# Side-chain replacements in a minibinder against a bacterial ABM domain

The target, a bacterial ABM domain-containing protein or one domain of it, had this sequence: MYTLVATIKLHPGHRDEFIKASRGDATGSIHHEPGCVRFDLLENPTDTNMFYLIEAYENEAAFDAHLNTPHFFRWRDTVTPWFVEPPQVVFMNSLFPTDPVWRHEKKALVKHIPI

The starting design was a 75-residue minibinder: MRGVLVARIELPREVSLEEVFEVLEEILGKPINDNPEKHYKKPAFLINYEKDGKKYVALVQHWPKSWYIQIFVKQ

Computed backbone of the complex, before any changes:
């Protein structure tokens, strides 16, 4: 899988709005991007203005497609005024589970996450 | 993809997309099958390069305050 972790630091006072906007991007990615197989939103428990997005895509072209979606544009336009600094992106190697398992488990995400 | 971050570049927001490509070309050479016309009005995109036998990708983001660019070497 084409995997990455994005680290986001916000100015204080935007946590709940960021979570709401980022749920929209995550939901849009899971439901409307065949090439997005995972999109997790995490918060640092000791600094609640720091967030981590764990994202998995079929390949580089699928990640590029994500960057061109309406839900990504909406997220970017909504949340970027709150950023202390530009998001830091680290590309990863997916070592576990295997790619067929990632694809299979996406079906459960689509089924259980409301639009 | 196994990408190692090798550079961060920030440019003024008013810099044109064509100028962004010129800055990157100075560093990485000509992009692989890419040009500014493919990315008009995109807030973020990827550009691939090959230089000195190594492959690179630039993640280019056009933020409200600046262009923010991360360059990774592929391994």
């Amino acid at each position: 899988m084409y995997t990455l972790v994005a680290t986001i630091k916000l100015h204080p006072g935007h946590r709940d709005e960021f979570i709401k906007a980022s749920r929209g991007d995550a939901t849009g990615s899971i439901h409307h991007e065949p090439g997005c197989v995972r999109f997790d939103l995490l918060e640092n428990p000791t600094d609640t203005n720091m967030f981590y997005l764990i994202e998995a895509y079929e390949n580089e072209a699928a990640f590029d497609a994500h960057l061109n979606t309406p839900h990504f544009f909406r997220w970017r336009d909504t949340v970027t005024p709150w950023f202390v600094e530009p998001p830091q992106v680290v590309f990863m190697n997916s070592l576990f589970p295997t790619d067929p398992v990632w694809r299979h488990e996406k079906k459960a995400l689509v089924k259980h996450i409301p639009i | 993809m196994r990408g190692v971050l090798v550079a961060r570049i920030e440019l003024p927001r008013e810099v044109s997309l064509e100028e962004v490509f010129e800055v990157l070309e100075e560093i990485l050479g000509k992009p692989i099958n890419d040009n500014p016309e493919k990315h008009y009005k995109k807030p973020a995109f990827l550009i691939n390069y090959e230089k000195d036998g190594k492959k690179y990708v630039a993640l280019v983001q056009h933020w409200p305050k600046s262009w923010y660019i991360q360059i990774f070497v592929k391994q």

The site on the target combined a helical region, including Glu60, Phe63, Leu67, Phe72 and Arg76, with a loop running through Pro86 and strands carrying Tyr2, Gln88, Val89 and Phe91. The binder met it with four strands and their loops. All structures and outcomes here were computed by a predictive model, and none was tested experimentally.

Each variant was made from the best design so far, called the baseline, and compared with it. Replacements always refer to the binder.

## The binder's strand face

The first variant combined R8M, V57W, Y68N and F72W. The binder's Arg8 and Tyr68 had hydrogen-bonded to the target's Gln88, with Tyr68 also resting on Pro86. Its Val57 had grazed the target's Glu60, and its Phe72 had lain against Phe91.

Against the target, this form was predicted to perform worse than the baseline, and it had no reliable pose. Two added tryptophans may have crowded the interface, but none of the four replacements could be blamed individually.

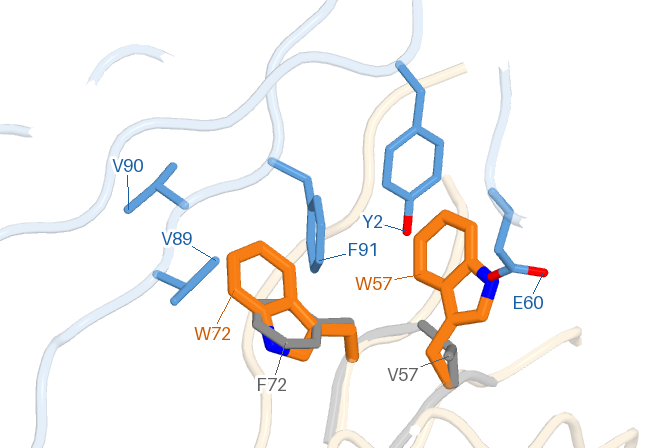
F72W and V57W are laid onto the baseline pose near the target's Glu60, Val89 and Phe91, with old side chains gray, new ones orange and target residues blue. Throughout, dashed lines are the polar contacts of just the one model drawn; the text follows the consensus of the predictions, so the two can differ.

Next came L46Y, on strand 2, where the binder's leucine had packed against the target's Glu60 and Phe63. Introducing it lowered predicted binding, and the model could not place the binder with confidence. Tyrosine is longer and more rigid than leucine, and its ring probably fitted poorly against the helix.

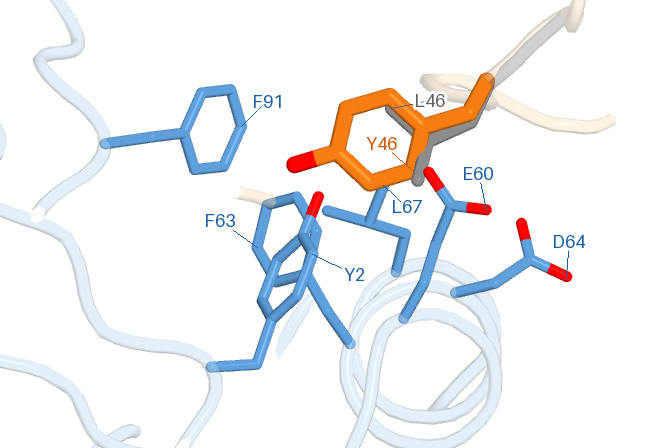
L46Y is overlaid on the baseline pose beside the target's Glu60, Phe63 and Leu67.

## The rim of the site

R2K, I27L, P64K and Y68D were tried together. The binder's Arg2 had touched the target's Asn93, Pro64 had touched Thr80, and Tyr68 had met Pro86 and Gln88. Ile27, in the binder's helix, had no steady contact.

The computed binding call was essentially no change, so the baseline stayed. Lys2 and Lys64 only brushed the target, and Leu27 made no steady contact. Asp68 still packed on the target's Pro86 but lost the hydrogen bond to Gln88. Meanwhile, the binder's Gln70 bonded to Gln88, and its Arg8 to the backbone of Pro86 and Pro87. These new bonds may have offset the losses.

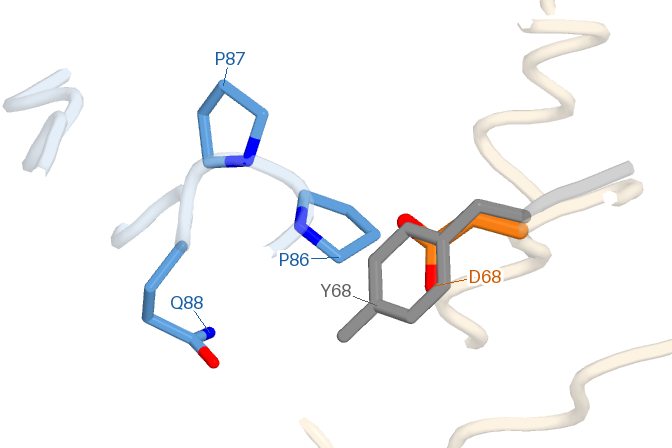
Y68D is shown with the target's Pro86, Pro87 and Gln88.

K42I changed a binder loop lysine that had leaned on the target's Asn68. This form performed worse than the baseline in the prediction and yielded no trustworthy pose. A short, branched hydrocarbon may have suited that polar neighbor less well than a flexible, charged side chain.

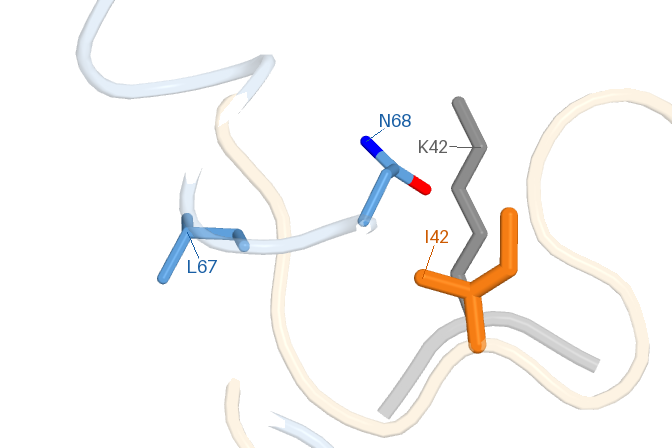
K42I is shown near the target's Leu67 and Asn68.

Another variant joined R2Q, R8S, L46Y and W63F. The binder's Arg2 had contacted the target's Asn93, Arg8 had bonded to Gln88, and Leu46 had met Glu60 and Phe63. Its Trp63 had spread across Thr80, Phe83, Pro86 and Pro87.

Introducing the set reduced expected binding and left the pose uncertain. Because L46Y had already been unfavorable alone, the result said little about the other replacements.

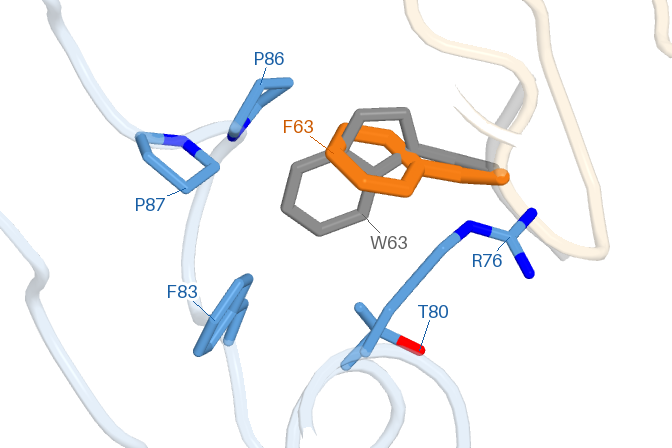
W63F is overlaid on the baseline pose among the target's Thr80, Phe83, Pro86 and Pro87.

## Between the target's Glu60 and Phe91

V57L lengthened a side chain on the binder's strand 3 that had only just reached the target's Glu60. The predicted binding call was a large gain, and this variant became the baseline.

Leu57 now packed against the target's Phe91, while the binder's Lys42 lost its contact with Asn68. One extra carbon apparently let the side chain reach the aromatic ring and bury more nonpolar surface. A position with little contact can be worth extending when a hydrophobic partner lies just beyond it.

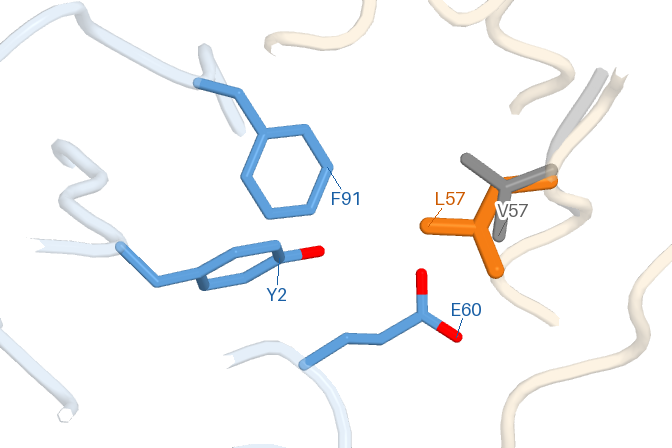
V57L is shown with the target's Tyr2, Glu60 and Phe91.

P43K, L46M, Q61G and K74L were then made on the Leu57 baseline. The binder's Pro43 had packed on the target's Phe73 and Arg76, with a backbone hydrogen bond to the latter. Leu46 now lay against Phe63, Asp64 and Leu67, Gln61 grazed Arg76 and Pro87, and Lys74 formed a salt bridge with Glu60.

This form was modelled as performing far worse, with no dependable pose. It removed a charge pair, gave up a rigid proline and put a flexible glycine in a strand, any of which could have contributed.

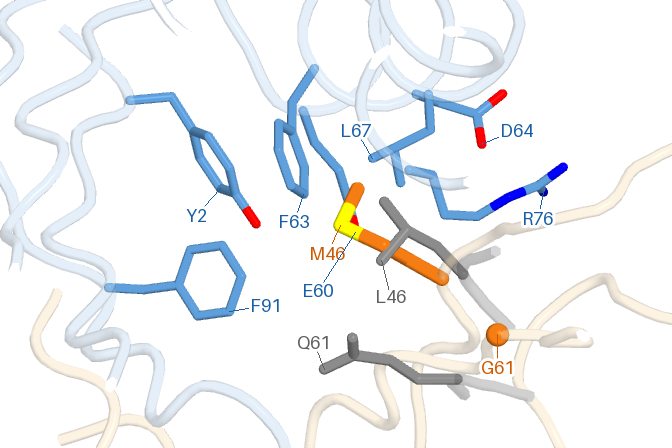
L46M and Q61G are shown with target residues including Phe63, Asp64, Leu67 and Arg76.

L57S replaced the binder leucine that rested on the target's Phe91. Introducing it sharply lowered predicted binding. Ser57 merely skimmed Glu60, much as valine had. The binder's Lys42 and Pro43 regained contacts with the helical region, but Leu46 lost the target's Asp64 and Leu67, and Tyr68 stopped packing on Gln88. Both short side chains had missed Phe91, supporting the inference that nonpolar reach mattered here.

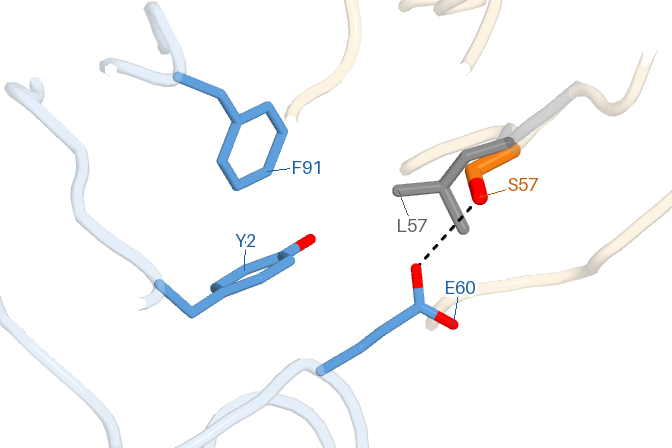
L57S is shown with the target's Tyr2, Glu60 and Phe91.

## Along the target's Pro86 loop

P64T and Y68F were paired. The binder's Pro64 had packed on the target's Thr80, while Tyr68 had rested on Pro86 and Gln88 and hydrogen-bonded to the latter. The computed binding call was a large gain, and both replacements entered the baseline.

Phe68 kept the packing without the hydrogen bond, and Thr64 lightly touched Thr80 and Pro81. The binder's Gln61 gained hydrogen bonds to the target's Arg76 and the backbone of Pro87, and Trp63 reached Val84. In exchange, the binder's Pro43 and His62 lost their backbone bonds to Arg76, and Trp63 left that residue. The loop may have settled into a better fit, though the credit could not be divided between the two replacements.

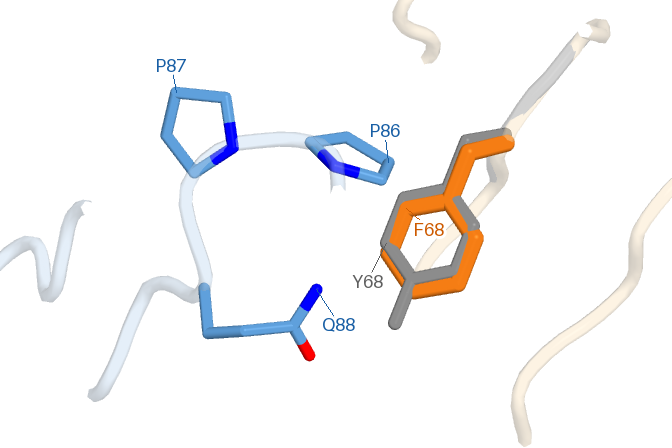
Y68F is shown against the target's Pro86, Pro87 and Gln88.

The following variant carried R2F, N48R, W63K and F68L. In this baseline, the binder's Arg2 packed on the target's Tyr2, Met92 and Asn93 and bonded to the backbone of Met1 and Met92. Asn48 bonded to Glu60, Trp63 covered Phe83 through Pro86, and Phe68 lay on Pro86 and Gln88.

Against the target, this form was predicted to perform far worse, and no convincing pose emerged. Taking two aromatic rings off the target's loop was a plausible cause, but the polar contacts had been altered too.

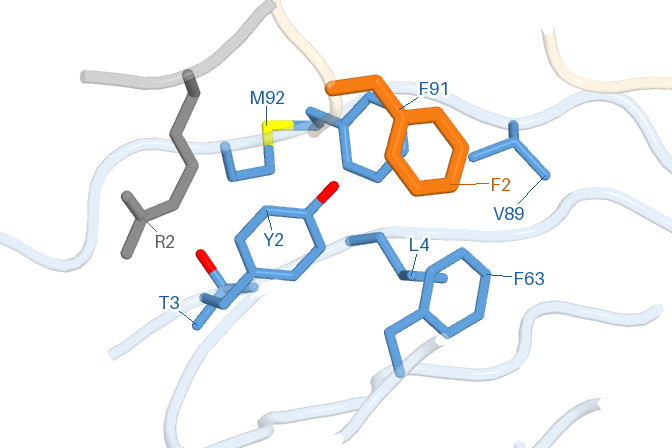
R2F is overlaid on the baseline pose near the target's Tyr2, Phe91 and Met92.

## The helical region and its neighbors

K42E reversed the charge of the binder's Lys42, which by now hydrogen-bonded to the target's Asn68. Introducing it greatly reduced expected binding. Glu42 hardly touched Asn68. Glutamate cannot donate a hydrogen bond as lysine does, and the target's nearby Asp64 may have repelled it. With isoleucine also disfavored, the position seemed to prefer a long, positive side chain.

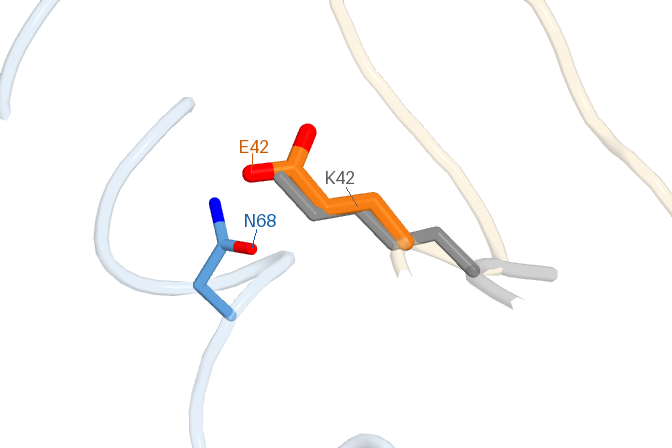
K42E is shown beside the target's Asn68.

L46A shortened the binder side chain lying on the target's Phe63, Asp64 and Leu67. The predicted binding call was a loss. Ala46 barely reached Asp64 and Leu67, and new contacts from the binder's Leu57 to Glu60 and Leu59 to Phe63 did not make up for it. Leucine seemed well sized for a space that alanine underfilled and tyrosine probably overfilled.

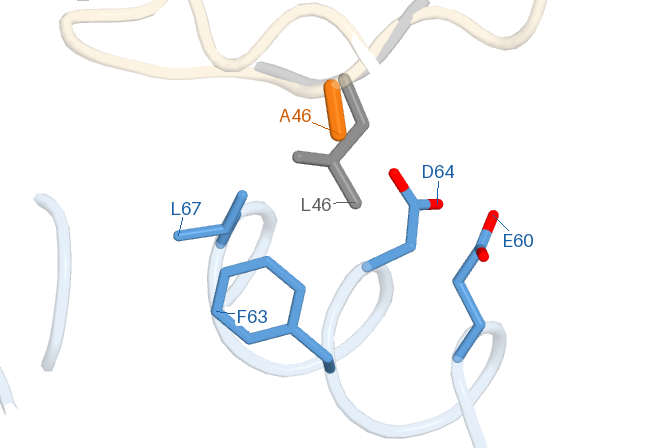
L46A is shown with the target's Glu60, Phe63, Asp64 and Leu67.

R2K and F68K came next. The binder's Arg2 had bonded to the target's backbone at Met1 and Met92, and Phe68 had packed on Pro86 and Gln88. In the model this form performed far worse than the baseline and lacked a reliable pose. Lysine offers fewer hydrogen bonds than arginine and lacks phenylalanine's flat face. R2K had appeared earlier in a neutral variant, but on a different baseline, so either replacement could have been responsible.

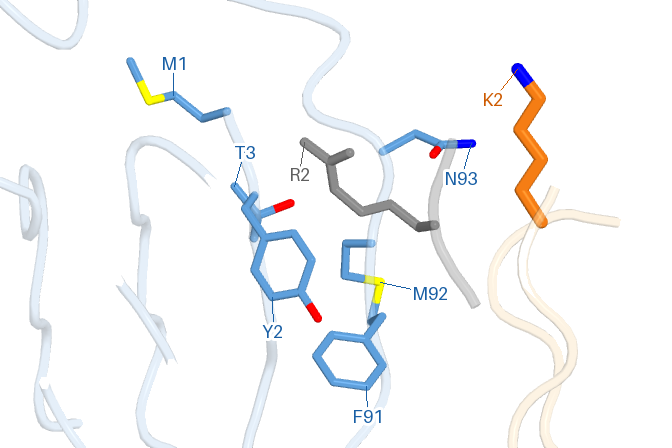
R2K is overlaid on the baseline pose near the target's Met1, Tyr2, Met92 and Asn93.

F45K and F68W altered the binder's Phe45, which had grazed the target's Leu67, and Phe68, which had covered Pro86 and Gln88. Introducing the pair lowered predicted binding substantially.

Lys45 made no steady contact, and Trp68 kept only Pro86. The binder's Lys42 traded its hydrogen bond to Asn68 for packing and a salt bridge with Asp64, and Trp63 gained Thr80. Its Ala44 lost the target's Phe72, and Gln61 lost its bond to Arg76. The larger ring may have shifted the binder, or losing Phe45 may have disturbed its fold.

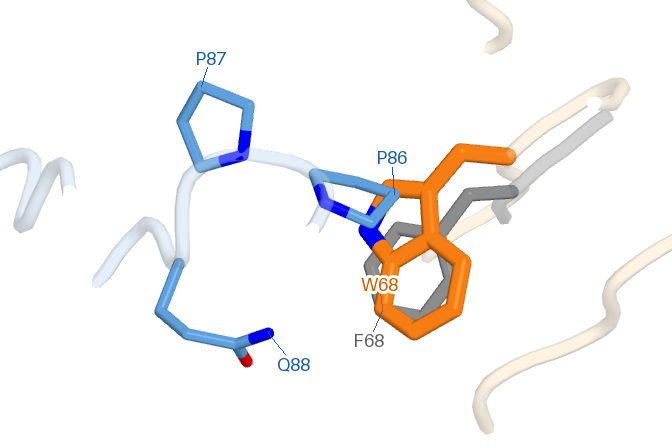
F68W is shown with the target's Pro86, Pro87 and Gln88.

A44D placed a charge where the binder's Ala44 had packed on the target's Phe72. The computed binding call was a large loss, even though Asp44 touched Leu67, Phe72 and Arg76 and formed a salt bridge with the arginine.

The binder's Gln61 lost both its hydrogen bonds and Lys42 lost its bond to Asn68, although Lys42, His62 and Trp63 picked up other contacts. Burying a carboxylate beside two hydrophobic residues probably cost more than the salt bridge returned.

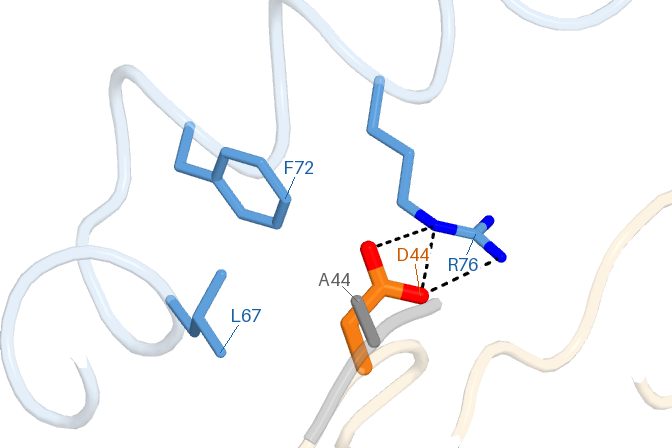
A44D is shown among the target's Leu67, Phe72 and Arg76.

## The binder's first strand and outer surface

G3I, A44V, K55R and V73E were combined. The binder's Gly3 had barely met the target's Phe91, Ala44 had packed on Phe72, and neither Lys55 nor Val73 had a steady contact. Against the target, this form was predicted to perform better, and it became the baseline with all four replacements.

Ile3 packed on the target's Tyr2 and Phe91, while the binder's Arg2 lost its packing on Asn93. Val44 reached Leu67, Phe72 and Arg76, the same residues aspartate had touched, but without a charge. Arg55 and Glu73 made no steady contact. The added nonpolar packing was the likeliest explanation, although no replacement was tested alone.

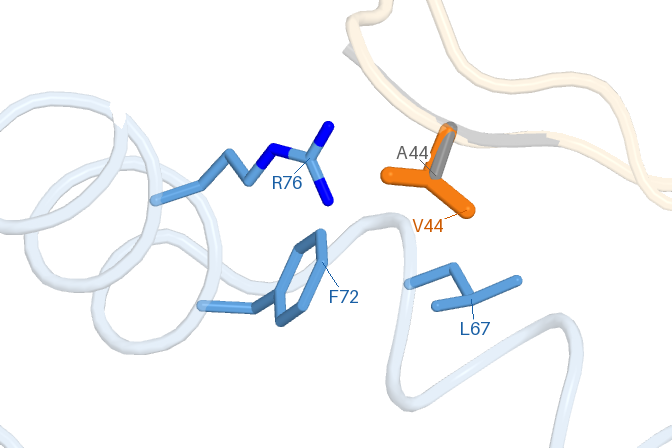
A44V is shown among the target's Leu67, Phe72 and Arg76.

R8E, L17I, K30E and Y40L followed. The binder's Arg8 had only brushed the target's Gln88, and the other three residues had no steady contact. Introducing them left predicted binding about the same, so the baseline was kept. Glu8 still grazed Gln88 and the others remained uninvolved, which probably explained why even two charge reversals were tolerated.

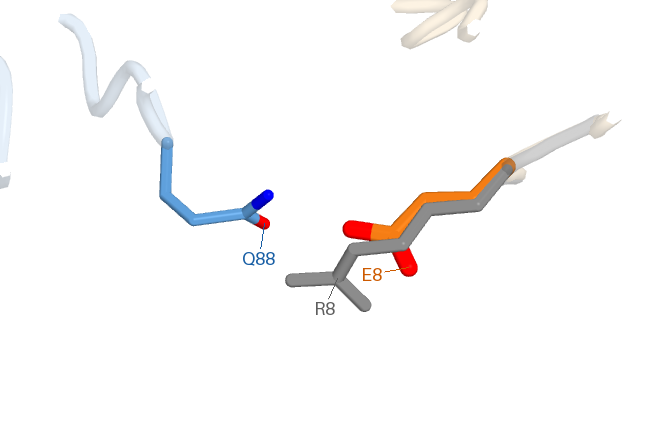
R8E is shown near the target's Gln88.

## What the target wants from a binder

The best design carried G3I, A44V, K55R, V57L, P64T, Y68F and V73E. It was predicted to bind far better than the start, with a confidently modelled interface.

Its sequence was: MRIVLVARIELPREVSLEEVFEVLEEILGKPINDNPEKHYKKPVFLINYEKDGKRYLALVQHWTKSWFIQIFEKQ

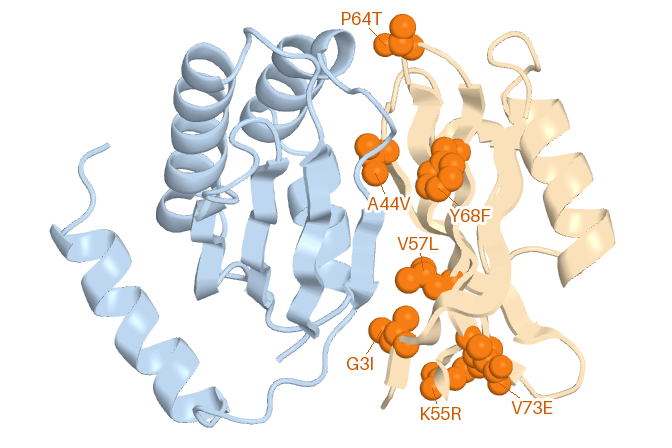
The final complex is shown with the target pale blue, the binder pale orange and the side chains that differ from the start as orange spheres.

The predictions favored nonpolar side chains sized to their partners. The binder's Ile3, Leu57 and Phe72 gathered on the target's Phe91, and Leu59 covered Val89. Against the target's helices, the binder's Pro43, Val44 and Leu46 supplied compact packing. Single replacements gave the clearest support to leucine at positions 46 and 57. The binder's Trp63 and Phe68 lay along the target's Pro86 loop, though neither was ever changed alone.

Polar contacts surrounded this packing. The binder's Lys42 bonded to the target's Asn68, Asn48 and Lys74 to Glu60, Gln61 to Arg76 and the backbone of Pro87, and Gln70 to the backbone of Val89. Of these, only Lys42 was tested singly, and lysine was preferred both times.

In the binder, the predictions argued against a short side chain at 57, tyrosine or alanine at 46, isoleucine or glutamate at 42, and aspartate at 44, where a new salt bridge did not outweigh the apparent cost of burying a charge.